# Designing a minibinder against a bacterial cupin protein

How can a small protein grip a surface where aromatic rings lie among charged side chains? Covering rings is generally favorable, but burying a charge is costly unless a partner takes the place of water. This site on a bacterial (S)-ureidoglycine aminohydrolase cupin domain-containing protein poses that problem.

Target sequence: MKDVYIRKPNDKERRLLESCPIWEHEPAQWDAEYDERCETCLIIEGTAVVSGSDGQTYAFTRGDLVTFRPNMSCVWKVLEKIRKHYLFDMDTDEHSASS

Starting binder: GREEVERLVRELALALDAYVMAKRHPFPLRSDIERWRRDLEILRRVGSDPGLRALLSPRQQRRVDRNIKDYEKLIAKAEAKFQ

Computed backbone of the complex, before any changes:
């Protein structure tokens, strides 16, 4: 199971995330520890690289929908000033169906 | 009315989520302080209004009270560094 999933959003996902708060950061590098909250982001500016404890490196940039696995450890490296919308535990019909 | 209360509940959820983001990422910008002050204001408003506070479970009330203190420390530390 991957630490980070990267794809393009569909129209519904884009509209939802565009209504969510923005986080931004200048270029920098840091260690991050994630709790049980699943974070989904829409990248609207910049480029960053995340190196997961799974040994993989994930690069993402403007236009990407990025999902970070709960309970992961990683190294973040922002290459160009990044801006992203974020939402925790984004609700899907799959959660309702699988209960 | 009911619409206003629902809006405040959503704003409270966003303020609690913003603290999770602050924990995941380093402390980078003066603009973060301004955002944290707005989130703290929401937490204080909900935490100090008897009508709004009564809508929360005891666990939620403790979480609000804890996050108020957490934001106060975070902002104070940030202001000291930028002075």
């Amino acid at each position: 199971m991957k630490d980070v999933y990267i794809r393009k959003p569909n129209d519904k996902e884009r509209r939802l995330l565009e209504s969510c708060p923005i986080w931004e950061h200048e270029p920098a590098q840091w260690d991050a520890e994630y709790d049980e909250r699943c974070e989904t982001c829409l990248i609207i500016e910049g480029t960053a690289v995340v190196s997961g404890s799974d040994g993989q490196t994930y690069a993402f940039t403007r236009g990407d929908l990025v999902t970070f696995r709960p309970n992961m450890s990683c190294v973040w490296k922002v290459l160009e000033k990044i801006r992203k919308h974020y939402l925790f535990d984004m609700d899907t019909d799959e959660h309702s169906a699988s209960s | 009315g009911r619409e206003e209360v629902e809006r405040l509940v959503r704003e409270l959820a966003l303020a609690l989520d913003a603290y999770v983001m602050a924990k995941r990422h380093p402390f980078p910008l003066r603009s973060d302080i301004e955002r944290w002050r707005r989130d703290l204001e929401i937490l204080r408003r909900v935490g100090s209004d008897p009508g709004l506070r009564a809508l929360l479970s005891p666990r939620q009330q403790r979480r609000v009270d804890r996050n108020i203190k957490d934001y106060e420390k975070l902002i104070a530390k940030a202001e000291a560094k930028f002075q």

All structures and outcomes here come from a structure prediction model, and real binding may differ. Each candidate is made from the parent, the best design so far, and compared with it.

## Leu29Glu

What does Leu29Glu do in the binder's loop?

Prediction: The candidate is expected to be a weaker binder and is dropped. Leucine rests against target Glu24, while the glutamate version cannot be placed reliably. Repulsion between the acids is a plausible cause.

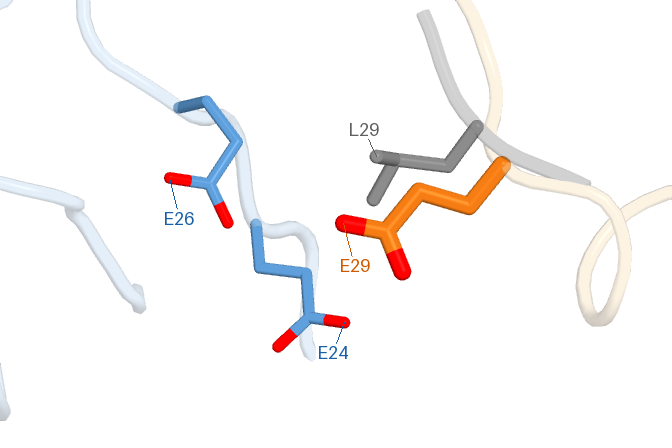
Leu29Glu overlaid on the parent's pose, with the old side chain gray, the new one orange and target Glu24 and Glu26 blue. Each close-up shows one of several predicted models, with close polar atoms joined by dashes; the text goes by what most predictions agree on, which may be fewer bonds.

## Arg24Trp

How does Arg24Trp fare in the binder's first helix?

Prediction: A much weaker binder is expected, so the parent stays. Arginine forms salt bridges with target Asp35 and Glu39, lies against Tyr34 and Phe88, and makes backbone-mediated hydrogen bonds with Trp30 and Arg37. Tryptophan cannot pair with those acids by charge, which may explain why no dependable complex emerges.

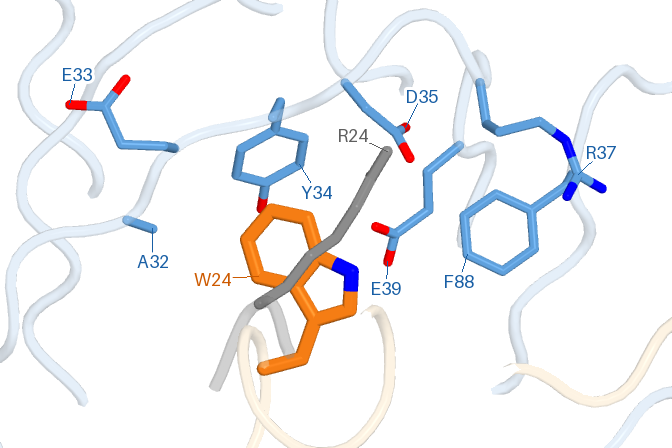
Arg24Trp overlaid on the parent's pose, with target Tyr34, Asp35 and Glu39.

## Phe27Asn

What follows from Phe27Asn in the binder's loop?

Prediction: This candidate is expected to be a stronger binder and becomes the parent. Phenylalanine has no lasting target contact, whereas asparagine meets target His25. Binder Met21 also gains contact with target Glu39, and binder His25 hydrogen-bonds to target Lys84. A small polar residue may help the loop settle.

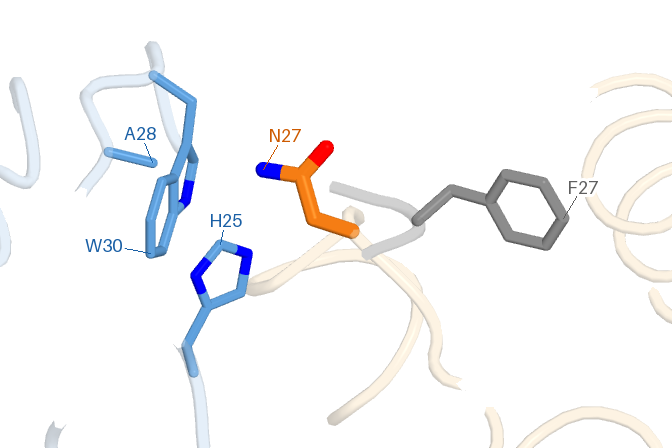
Phe27Asn with target His25, Ala28 and Trp30.

## Arg24Tyr

With binder Asn27 in place, what does Arg24Tyr do?

Prediction: It is expected to give a far weaker binder and is discarded. Arginine's salt bridges give way to an uncertain placement. Tyrosine can donate a hydrogen bond, but that probably cannot substitute for a positive charge.

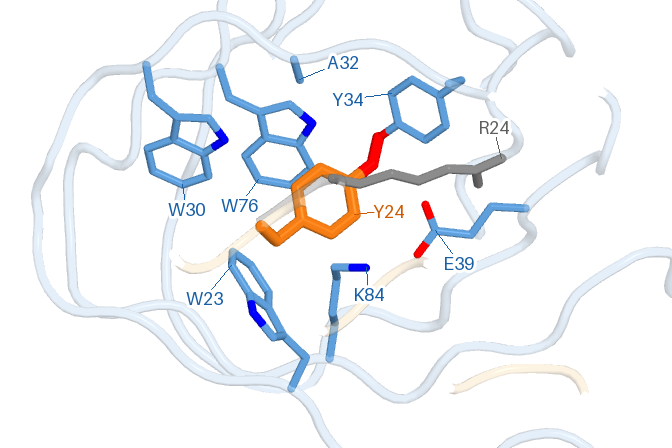
Arg24Tyr with target Trp30, Tyr34 and Glu39.

## Arg24Gly

What if Arg24Gly removes this side chain?

Prediction: Expect a much weaker binder; arginine stays. Glycine offers nothing to the target's acids or rings and may loosen the helix. The complex is poorly defined, suggesting that bulk alone does not explain the aromatic results.

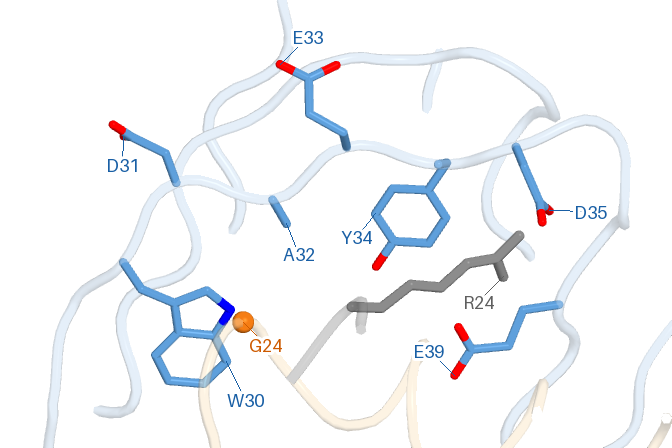
Arg24Gly overlaid on the parent's pose, with target Tyr34, Asp35 and Glu39.

## Ala18Phe and Arg24Trp

How do Ala18Phe and Arg24Trp fare together in the first helix?

Prediction: The pair is expected to make a much weaker binder, and neither is kept. Binder Ala18 only grazes target Tyr86, and the candidate's placement is too doubtful to show what phenylalanine adds. Losing arginine could account for the result, so Ala18Phe cannot be judged separately.

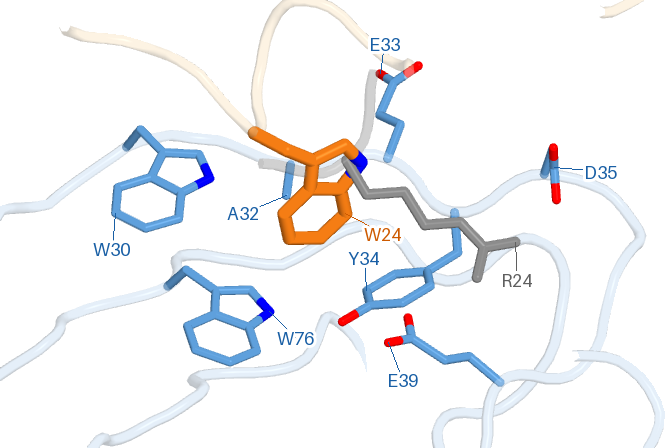
Arg24Trp with target Trp30, Asp35 and Glu39.

## Val20Glu

What comes of Val20Glu in the first helix?

Prediction: A weaker binder is expected, and valine remains. Valine touches target Arg37 and Phe88. Glutamate keeps both, adding a salt bridge to Arg37 and a hydrogen bond to the target's Asp35 backbone, while binder Leu16 gains a backbone hydrogen bond to Arg37. However, the new acid also approaches Asp35's negative charge, which may outweigh those gains.

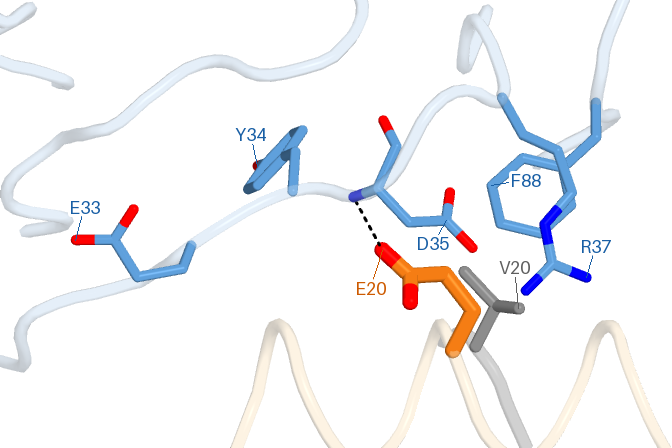
Val20Glu with target Asp35, Arg37 and Phe88.

## Pro26Ile

How does the binder's loop take Pro26Ile?

Prediction: The candidate is expected to be a far weaker binder and is set aside. Proline sits against target Trp30; with isoleucine, no clear binding arrangement appears. Both are nonpolar, so proline's shape and backbone restraint probably matter.

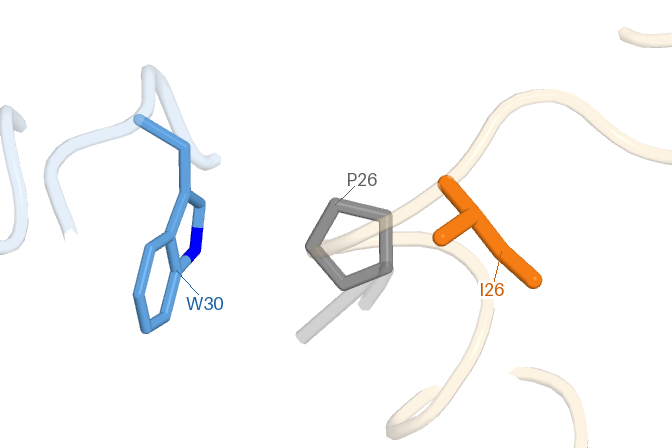
Pro26Ile with target Trp30.

## Arg24Met

What does the long, flexible side chain of Arg24Met bring?

Prediction: A much weaker binder is expected, leaving the parent unchanged. Methionine resembles arginine's nonpolar stem but cannot form its salt bridges, and the docking is uncertain. The charged, hydrogen-bonding tip appears decisive.

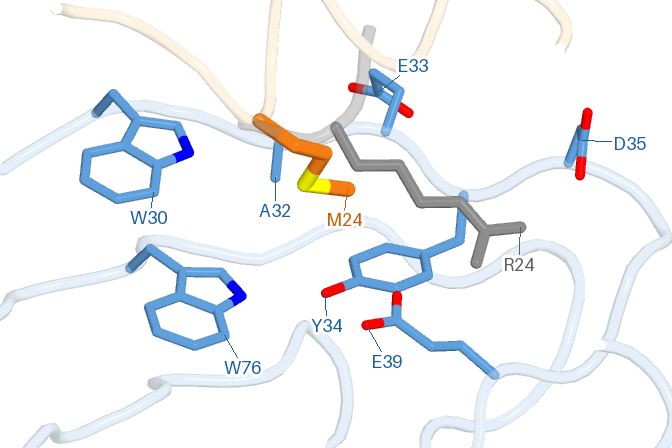
Arg24Met overlaid on the parent's pose, with target Tyr34, Asp35 and Glu39.

## Met21Trp

What happens with Met21Trp in the first helix?

Prediction: This is expected to be a much weaker binder and goes no further. Methionine fits among target Trp23, Glu39, Lys84, Tyr86 and Phe88. The candidate has no convincing fit, perhaps because rigid tryptophan is too large for that space.

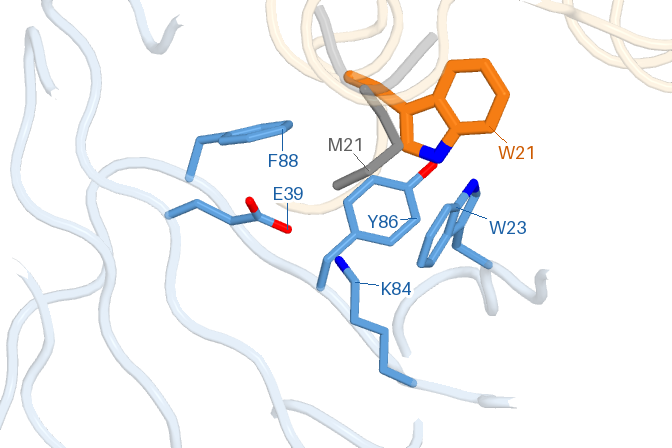
Met21Trp with target Trp23, Tyr86 and Phe88.

## Met21Gln

How does Met21Gln compare with the parent?

Prediction: A stronger binder is expected, and the replacement is carried forward. Glutamine keeps contact with target Tyr86 and Phe88 and hydrogen-bonds to Glu39, which methionine merely touches. Its packing against target Trp23 and Lys84 lapses, as does binder His25's bond to Lys84. Giving the acid a polar partner of roughly methionine's size seems worth those losses.

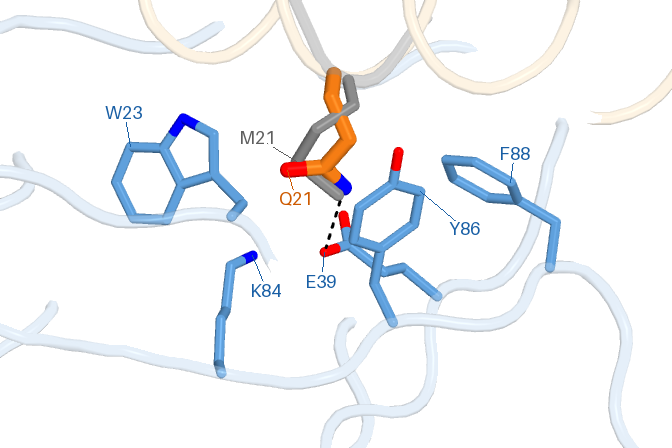
Met21Gln with target Glu39, Lys84, Tyr86 and Phe88.

## Pro58Glu

What is the effect of Pro58Glu in the binder's fourth helix?

Prediction: The candidate is expected to be a weaker binder, so proline stays. Neither residue consistently touches the target, and contacts do not explain the result.

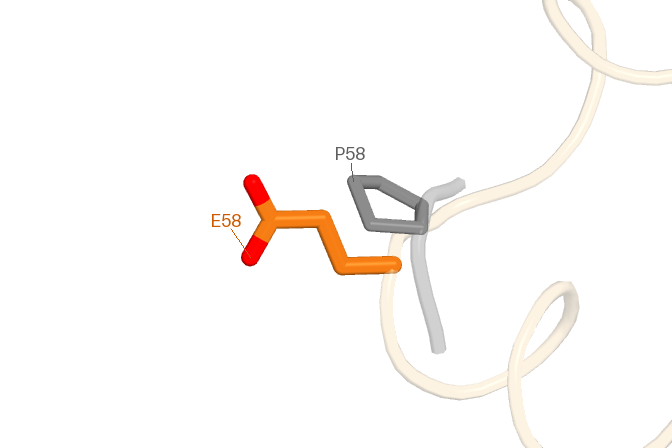
Pro58Glu, with no target residue near enough to draw.

## Ala13Gly

What does Ala13Gly do in the first helix?

Prediction: Expect a far weaker binder; alanine is retained. It has no persistent target contact, yet with glycine the complex becomes uncertain. Added flexibility may destabilize the helix that carries binder Gln21 and Arg24.

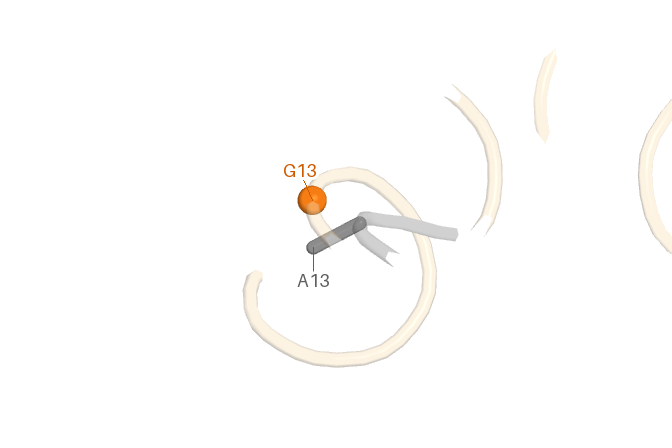
Ala13Gly, with no target residue within drawing range.

## Arg24Tyr and His25Ser

What about Arg24Tyr with His25Ser, where helix meets loop?

Prediction: Together they are expected to give a much weaker binder, and both are dropped. In the parent, arginine pairs with the target's acids, and histidine nestles among target Trp23, Trp30 and Trp76. The candidate has no trustworthy placement. Arg24Tyr alone is very costly in an earlier parent, so serine's share is unknown.

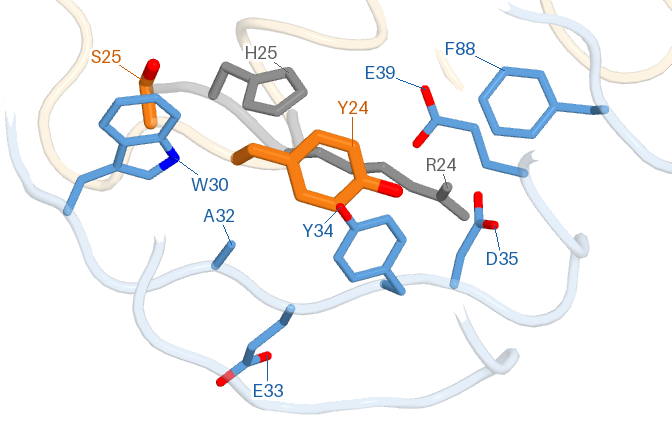
Arg24Tyr and His25Ser with target Trp30, Asp35 and Glu39.

## Glu3Ala

How does Glu3Ala fare near the start of the binder?

Prediction: A weaker binder is expected, and glutamate stays. Neither side chain engages the target steadily, leaving the cause unclear.

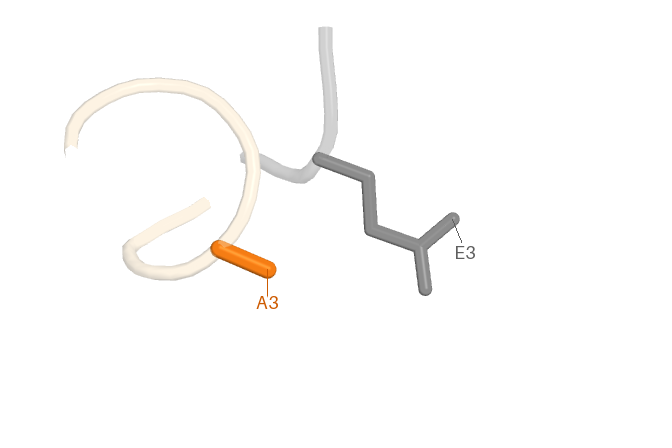
Glu3Ala, with no target residue close enough to show.

## Glu6Arg and Glu34Pro

What results from Glu6Arg in the binder's first helix and Glu34Pro in its second?

Prediction: This candidate is expected to be a much stronger binder, and both replacements are kept. Neither position holds a target contact before or after. Removing negative charge might suit this acidic site, or the binder's fold might adjust, but neither replacement can be credited alone.

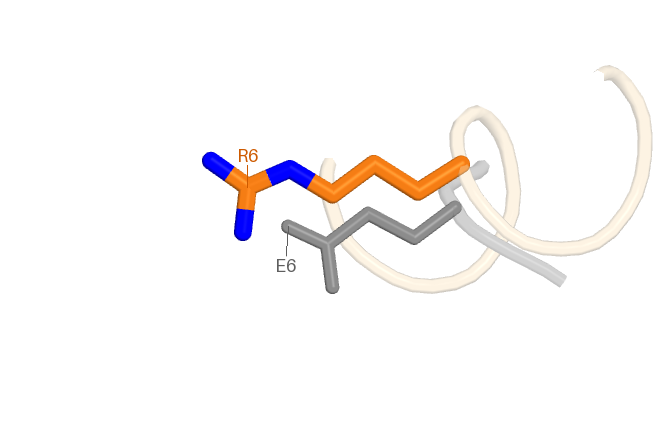
Glu6Arg, with no target residue near enough to appear.

## What does this target want from a binder?

The best design combines Glu6Arg, Met21Gln, Phe27Asn and Glu34Pro, and is expected to be a much stronger binder than the starting one, with a confidently modelled interface.

Final binder: GREEVRRLVRELALALDAYVQAKRHPNPLRSDIPRWRRDLEILRRVGSDPGLRALLSPRQQRRVDRNIKDYEKLIAKAEAKFQ

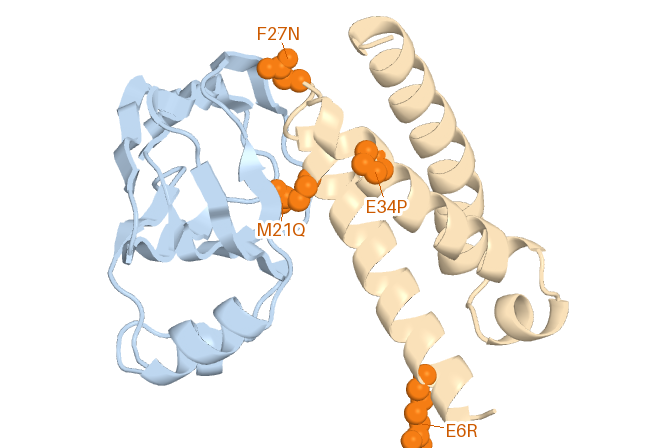
The whole final complex, with the target pale blue, the binder pale orange and the side chains changed from the start as orange spheres.

The predictions favor arginine at binder position 24, pairing with target Asp35 and Glu39 while resting on Tyr34. At binder position 21 they favor slender, polar glutamine, which in the final model hydrogen-bonds to target Glu39 and Lys84 amid Trp23, Tyr86 and Phe88.

In the binder's loop, they favor Pro26 against target Trp30, a small polar Asn27 beside target His25, and uncharged Leu29, now against target His25 and Glu26. Binder His25 contacts the target's tryptophans, though it is never replaced alone. Back on the helix, nonpolar Val20 covers target Arg37 and Phe88.

The predictions argue against replacing binder Arg24 or Pro26, and against glutamate at 20 or 29, a bulky ring at 21 and glycine at 13. Away from the interface, they favor keeping binder Glu3 and Pro58 and taking Arg6 and Pro34 together, for reasons the contacts do not reveal.